Designing an antibody Fv against a LysM domain

This site asks a binder to cover exposed leucine, valine and tyrosine side chains while satisfying the lysines and carboxylates around them, which are costly to strip of water. The target is a LysM peptidoglycan-binding domain-containing protein from Saprospiraceae.

Target sequence: MTHTPNREVTVTIADGNPTSKNSNAFQYHQIEKGDTLYNLSKKYNTSVDSIKTINNLGDEGIKIGQTIRIQ

Starting Fv: VH: QVQLVQSGAEVKKPGSSVKVSCKASGGTLDVPDVSWVRQAPGQGLEWMGGIIPKYDITNYAQKFQGRVTITADESSAYMELSSLRSEDTAVYYCATLAFDGDDDDISYWGQGTLVTVSS VL: DIQMTQSPSTLSASVGDRVTITCRASQNVYSYLAWYQQKPGKAPNLLIYKASTLQTGVPSRFSGSGSGTEFTLTISSLQPDDLATYYCQQYNKGITFGQGTKVEVK

Predicted starting complex, target first:
């Protein structure tokens, strides 16, 4: 089994409008080399704390290949 | 050991622009973030903006929005400040300023670049 | 923007004194706070990140504490090499610095 390539994953729910990422969909990100919580917070216009809280991240941090929820 | 090496000091006239470079000593800018911070004589540190090189995403402090442009290529980050005024006289630093917590040795600061704005 | 306010602005202390510097954030920054030391003519050096994690090579007399909106940098026994200006910096949402605390000798 191989890991998903480095790209943003968007999950569309409820209203059936896949083009509205900011209002109706959970956003996911698969961790790649060079990703940090800070740079992901800037990429997705959020905070380090928000990402950690949504994903219940402890002191272990993030690992390459891990899928985390952004929103 | 990675070092961030900045371009040399500059003397500029009011109304002109300055572009300061910040180069990774190893040849590849392999850091998660680069910020630009300035310090006027006798004053504190002031964050101007930054870039996430992996994603080419920039973010600017409100005070500098419209006057500052931050870019990066494979080896370097750049900060350009336009419409210079005498109060822009400062030392300009590039630095990494965010820490995820698992690695020590990710704090890098350039040596600083003095920009003097005078008529 | 999240504002960071340090106190005191200037502090006079003797070698051997316990020194405490406070930093307050205008919004919750959780533990995403760093402390820097800067000596004249030099770039700042990182002392502490994640509010309380000591950077490699920093003497153990430095410690950080706090979370949320109030943070403290403590030097347990001031040394001559510690006479400098100290800055806090948050990185929870964007980047902001405190205005600095200059530590001087009595």
């Amino acid at each position: 089994m191989t890991h998903t390539p480095n790209r943003e994953v968007t999950v569309t729910i409820a209203d059936g409008n896949p083009t509205s990422k900011n209002s109706n969909a959970f956003q996911y990100h698969q961790i790649e080399k060079g990703d940090t919580l800070y740079n992901l917070s800037k990429k997705y216009n959020t905070s380090v704390d928000s990402i950690k809280t949504i994903n219940n991240l402890g002191d272990e941090g993030i690992k390459i290949g891990q899928t985390i929820r952004i929103q | 050991q990675v070092q961030l090496v900045q371009s040399g000091a500059e003397v500029k006239k009011p109304g002109s622009s300055v572009k300061v470079s910040c180069k990774a000593s190893g040849g590849t800018l392999d850091v998660p973030d680069v910020s630009w911070v300035r310090q006027a004589p006798g004053q504190g540190l002031e964050w101007m903006g930054g870039i996430i090189p992996k994603y080419d995403i920039t973010n600017y402090a409100q005070k500098f929005q419209g006057r500052v442009t931050i870019t990066a290529d494979e080896s370097s980050a750049y900060m350009e400040l336009s419409s210079l005024r005498s109060e822009d006289t400062a030392v300009y630093y590039c630095a990494t300023l965010a820490f995820d917590g698992d690695d020590d040795d990710i704090s890098y600061w350039g040596q600083g670049t003095l920009v003097t704005v005078s008529s | 923007d999240i504002q960071m306010t340090q106190s005191p602005s200037t502090l006079s202390a003797s070698v051997g004194d316990r020194v405490t510097i406070t930093c307050r954030a205008s919004q919750n920054v959780y533990s995403y706070l760093a402390w820097y030391q800067q000596k004249p003519g030099k770039a700042p050096n990182l002392l502490i990140y994640k509010a309380s994690t000591l950077q490699t090579g920093v003497p153990s007399r430095f410690s950080g504490s706090g979370s949320g909106t109030e943070f403290t940098l403590t030097i347990s026994s001031l040394q001559p090499d510690d006479l400098a200006t100290y800055y806090c910096q948050q990185y929870n949402k964007g980047i902001t610095f405190g205005q600095g605390t200059k530590v001087e000798v009595k």

All structures and binding outcomes here are in silico predictions, not measurements. Binder residues carry H: (heavy) or L: (light), target residues have no prefix, and numbering is sequential along each chain. Each step is compared with the parent sequence, the best design so far.

Step 1 makes the replacements H:A98F and L:I95A, where both original residues rest against Y38. The ranking is essentially unchanged, and the parent stays. Phenylalanine still meets Y38 while L:A95 loses contact, so a gain and a loss may cancel.

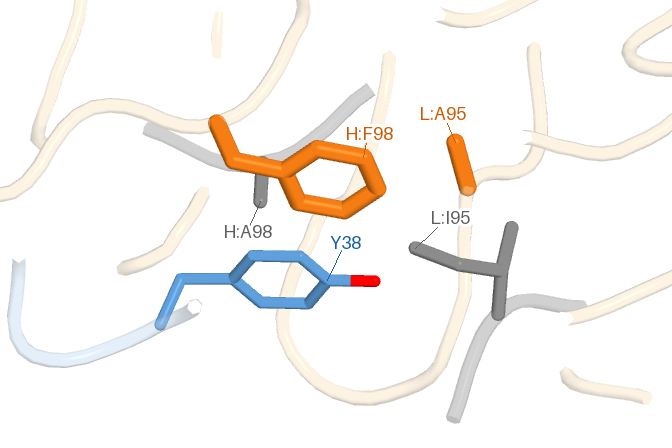
H:A98F and L:I95A beside Y38, with old side chains gray, new ones orange and target residues blue. Only one of the repeated predictions is pictured each time, with dashes for its possible hydrogen bonds; only those that persist from model to model count as bonds in the text.

Step 2 pairs H:Y55Q with H:A98L. The tyrosine, in CDR-H2, hydrogen-bonds to H29 and D35 and lies against L40 and K43, while the alanine touches Y38. Predicted binding is far weaker. No reliable pose emerges, though losing the ring's broad surface is a plausible cause.

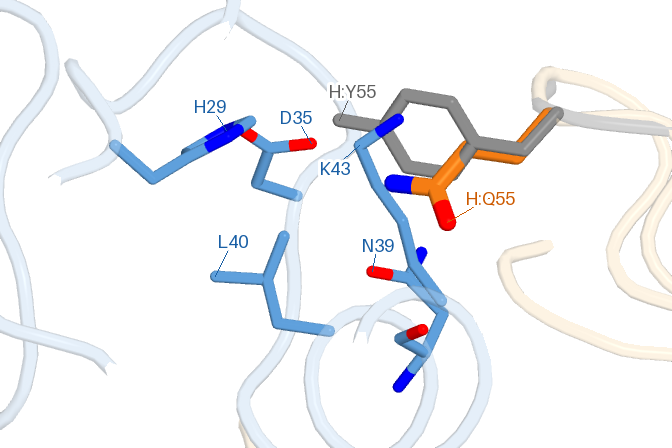
H:Y55Q overlaid on the parent pose, near H29, D35 and K43.

Step 3 tries H:Y55R at the same tyrosine, with H:D33S at a CDR-H1 contact of Y38. The variant ranks far lower. Its placement is uncertain; arginine could pair with D35 but may fit the ring's space poorly.

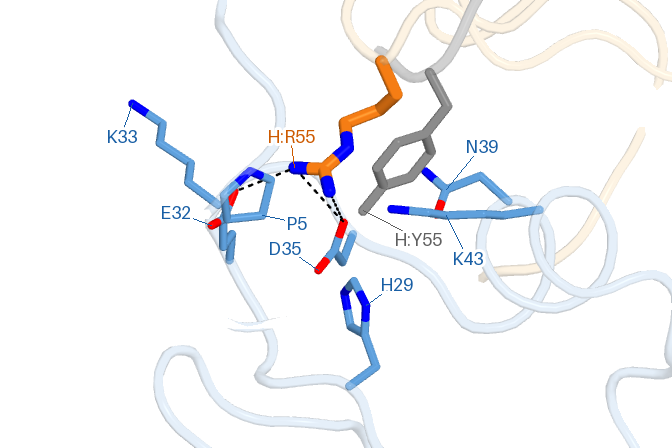
H:Y55R among H29, E32, D35 and K43.

In step 4, H:D33E lengthens the acid beside Y38, and H:I52L reshapes a CDR-H2 side chain touching N39 and K42. The predicted effect is negative. Without a dependable structure, neither conservative replacement can be singled out.

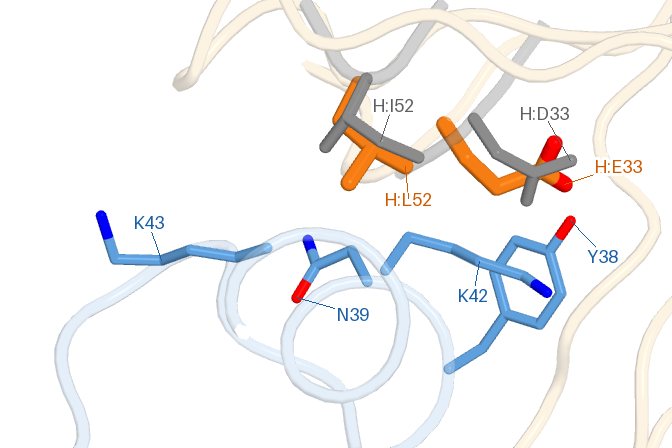
H:I52L and H:D33E with Y38, N39 and K42.

Step 5 combines H:Y55W, removing the hydroxyl that bonds to H29 and D35, with H:N59D, at a CDR-H2 contact of K42. Predicted binding is about the same, and neither is kept. Tryptophan covers H29, D35, N39, L40 and K43, and the aspartate forms a salt bridge with K42. These contacts may offset the lost hydrogen bonds.

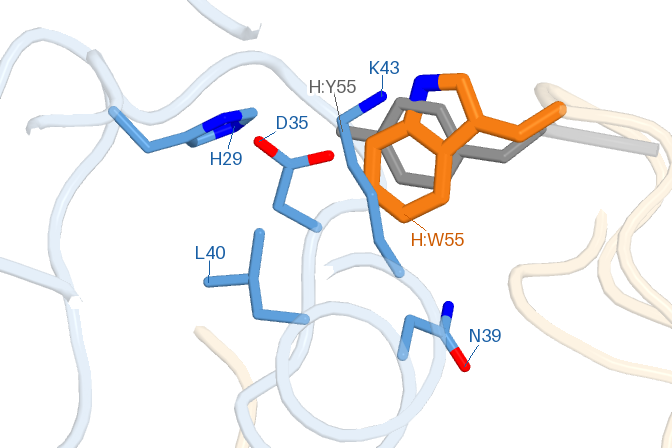
H:Y55W with H29, D35, N39, L40 and K43.

Step 6 introduces H:D100K and L:Y91D. The CDR-H3 aspartate touches L37 and hydrogen-bonds to the backbone of L37 and Y38; the tyrosine only grazes Y38 and V48. The variant ranks about level with the parent, which stays. Lysine rests on T36 instead, and L:D91 remains marginal, suggesting that the original aspartate's bonds are dispensable.

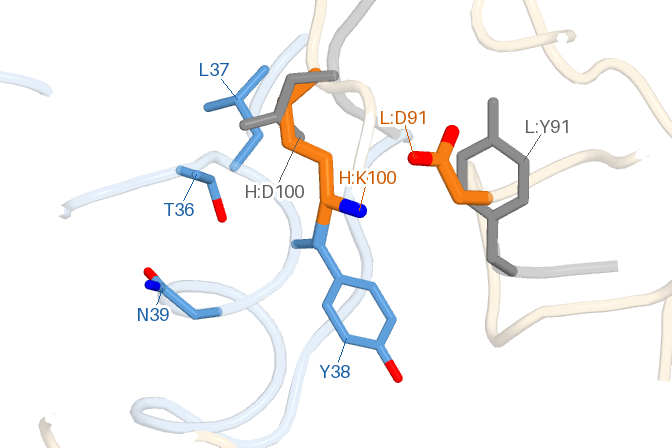
H:D100K and L:Y91D with T36, L37 and Y38.

Step 7 makes H:D33N, neutralizing the acid against Y38, and H:Y55T, removing the ring against L40 and K43. This pair underperforms in silico. The pose is unresolved, but threonine is probably too short to reach the tyrosine's partners.

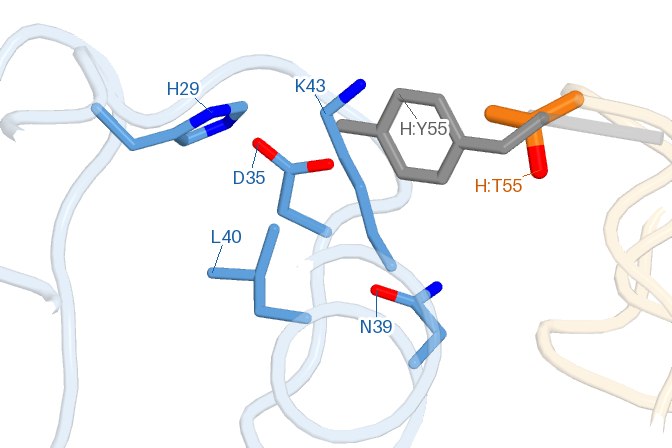
H:Y55T overlaid on the parent pose, near H29, D35 and L40.

Step 8 joins H:Y55K, at that same ring, to L:N92F in CDR-L3, where asparagine hydrogen-bonds with the backbone of V48 and D49. The predicted effect is strongly negative. No trustworthy arrangement is found, perhaps because two separate anchors are disturbed together.

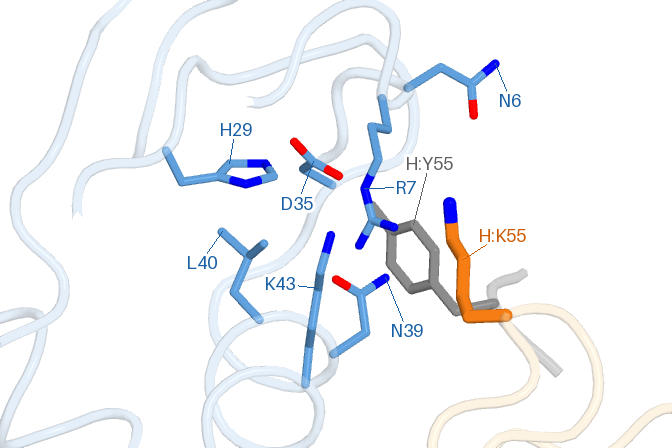
H:Y55K among H29, D35, L40 and K43.

In step 9, H:D33S shortens the Y38 contact, and H:I57D replaces a CDR-H2 isoleucine lying against K43. The design ranks lower. Its contacts cannot be assigned, but an acid near the lysine apparently does not make up for what the pair removes.

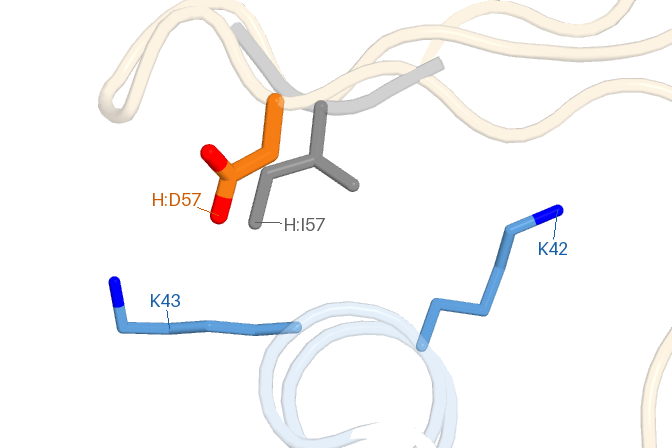
H:I57D beside K42 and K43.

Step 10 trims the same K43 contact with H:I57V, while H:D100E extends the acid bonded to the backbone of L37 and Y38. The variant outperforms the parent in silico and takes its place. Valine still touches K43, and glutamate lies against L37 without the aspartate's hydrogen bonds. These contacts do not explain the gain.

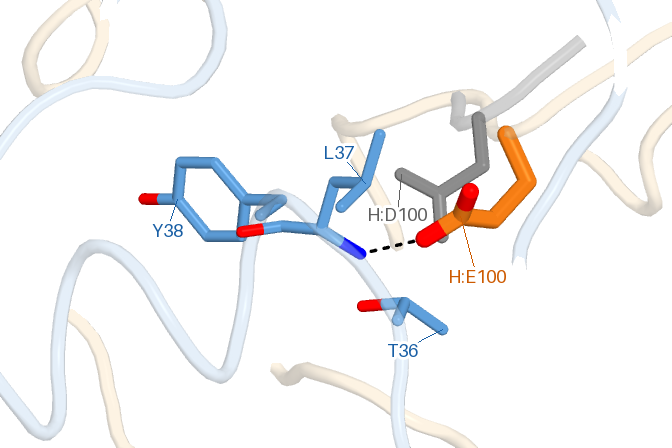
H:D100E with T36, L37 and Y38.

Step 11 makes H:D33W, at a residue that now only brushes Y38, and H:D102N, at a CDR-H3 position without a stable contact. Predicted binding is much weaker. The complex is poorly defined; tryptophan may be too bulky, although either lost charge could also matter.

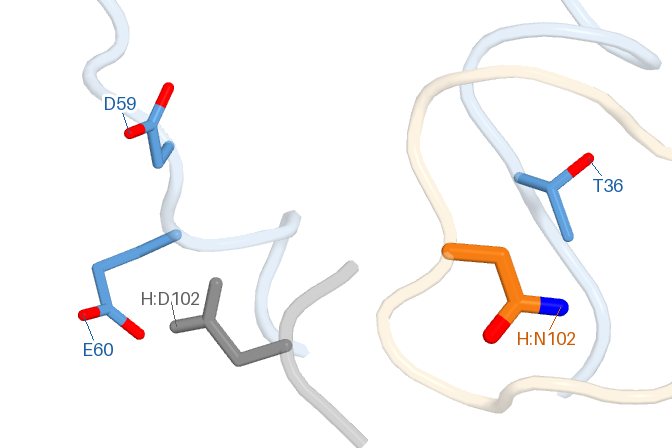
H:D102N overlaid on the parent pose, near T36, D59 and E60.

Step 12 pairs H:Y55W, at the partner of H29, D35 and K43, with H:A98V, at an alanine lacking steady contact in this parent. The predicted effect is negative. No pose is reliable. Since tryptophan is tolerated in step 5, suspicion falls on the branched valine, though the background also differs.

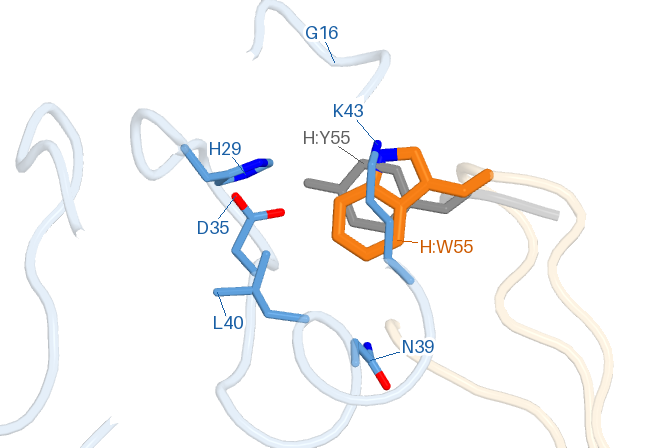
H:Y55W among H29, D35 and K43.

Step 13 places H:V57H at the K43 contact and H:A98L at the same unengaged alanine. The variant underperforms by a wide margin in silico. Its geometry is uncertain, but both leucine variants fare badly, hinting that branching at H:98 disturbs CDR-H3 where a flat ring need not.

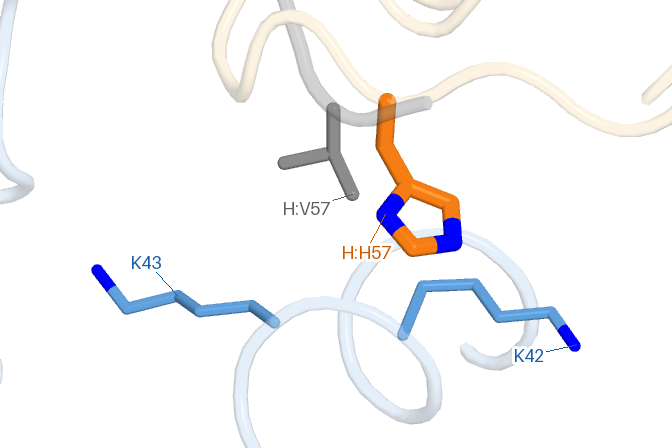
H:V57H beside K42 and K43.

Step 14 makes H:F99G, at a CDR-H3 phenylalanine with no lasting target contact, and L:G94V, at a glycine skimming Y38. Predicted binding is far stronger, and both enter the parent sequence. H:G99 forms backbone-to-backbone hydrogen bonds with L37 and Y38, while L:V94 only brushes Y38 and K42. H:D102 now reaches I64, and the L:I95 backbone bonds to Y38. Glycine may let the loop settle against the start of the target helix, although valine's share is not isolated.

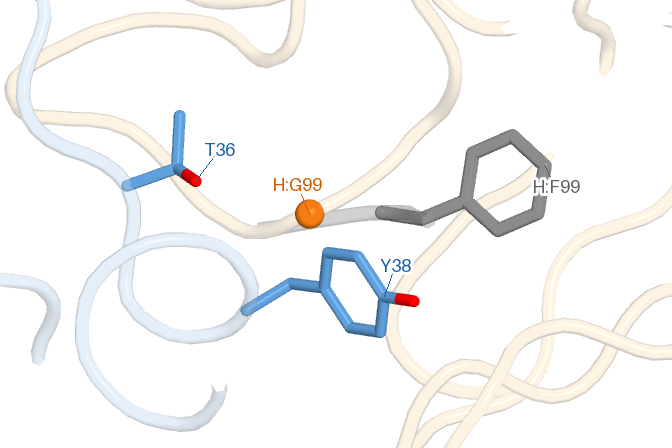
H:F99G near T36 and Y38.

Step 15 combines H:K54T and H:E100Y. The lysine forms a salt bridge with D35 and bonds to the K33 backbone; the glutamate now pairs with K52 and holds L37 through packing and a backbone bond. The design ranks much lower. It has no dependable pose, and losing both salt bridges is a likely cause.

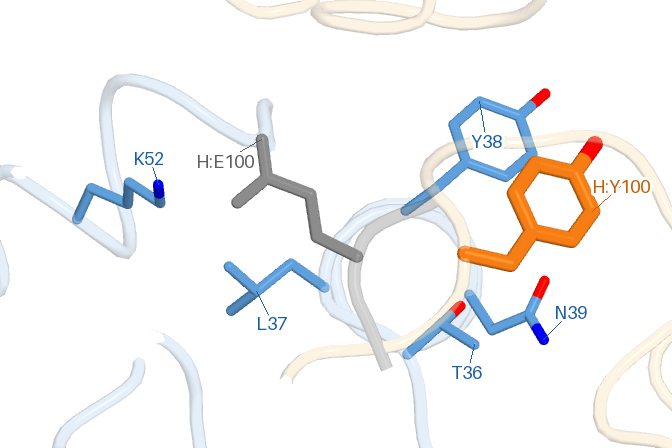
H:E100Y overlaid on the parent pose, near L37, Y38 and K52.

Step 16 introduces H:V31I, at a CDR-H1 position with no steady partner, and H:N59H, against K42. The predicted effect is positive, and both are kept. Histidine retains K42 and adds packing and a hydrogen bond with Y38, while H:I31 stays unengaged and H:P32 loses T36 and N39. The added hold on Y38 plausibly outweighs that loss, though the replacements are not tested separately.

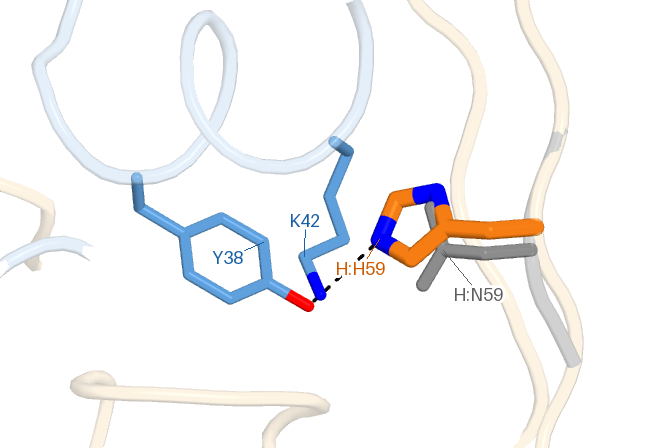
H:N59H with Y38 and K42.

The best design carries H:V31I, H:I57V, H:N59H, H:F99G, H:D100E and L:G94V, and its predicted binding is far stronger than that of the starting Fv.

Final Fv: VH: QVQLVQSGAEVKKPGSSVKVSCKASGGTLDIPDVSWVRQAPGQGLEWMGGIIPKYDVTHYAQKFQGRVTITADESSAYMELSSLRSEDTAVYYCATLAGEGDDDDISYWGQGTLVTVSS VL: DIQMTQSPSTLSASVGDRVTITCRASQNVYSYLAWYQQKPGKAPNLLIYKASTLQTGVPSRFSGSGSGTEFTLTISSLQPDDLATYYCQQYNKVITFGQGTKVEVK

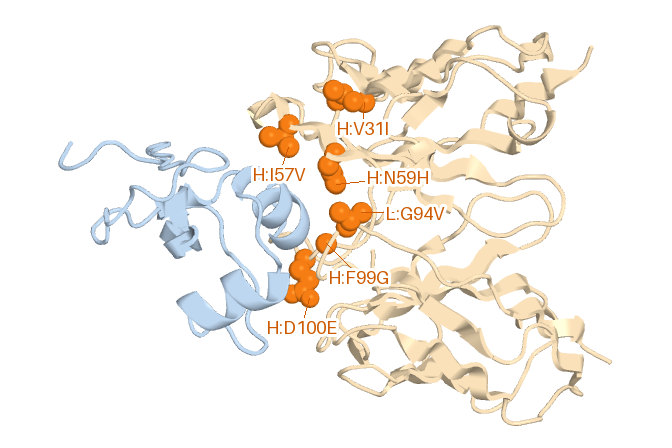
The final complex, with the target pale blue, the binder pale orange and changed side chains as orange spheres.

Against this target, the predictions favor a binder that meets the backbone of L37 and Y38 with its own, using glycine at H:99, and surrounds the Y38 ring with histidine at H:59, L:Y91 and L:I95. On one flank they favor lysine at H:54 for E32 and D35, an aromatic residue at H:55 for H29, D35 and K43, and compact aliphatic residues at H:52 and H:57 for N39, K42 and K43. On the other, glutamate at H:100 pairs with K52, while L:Y30, L:Y32 and L:N92 supply packing and hydrogen bonds around V48 and D49.

The predictions disfavor non-aromatic residues at H:55, leucine or valine at H:98, polar residues at H:57, replacing H:D33 (which ends up bonded to N39), and removing the charges at H:54 and H:100 together. Every step changes two residues, so each single-position preference remains an inference.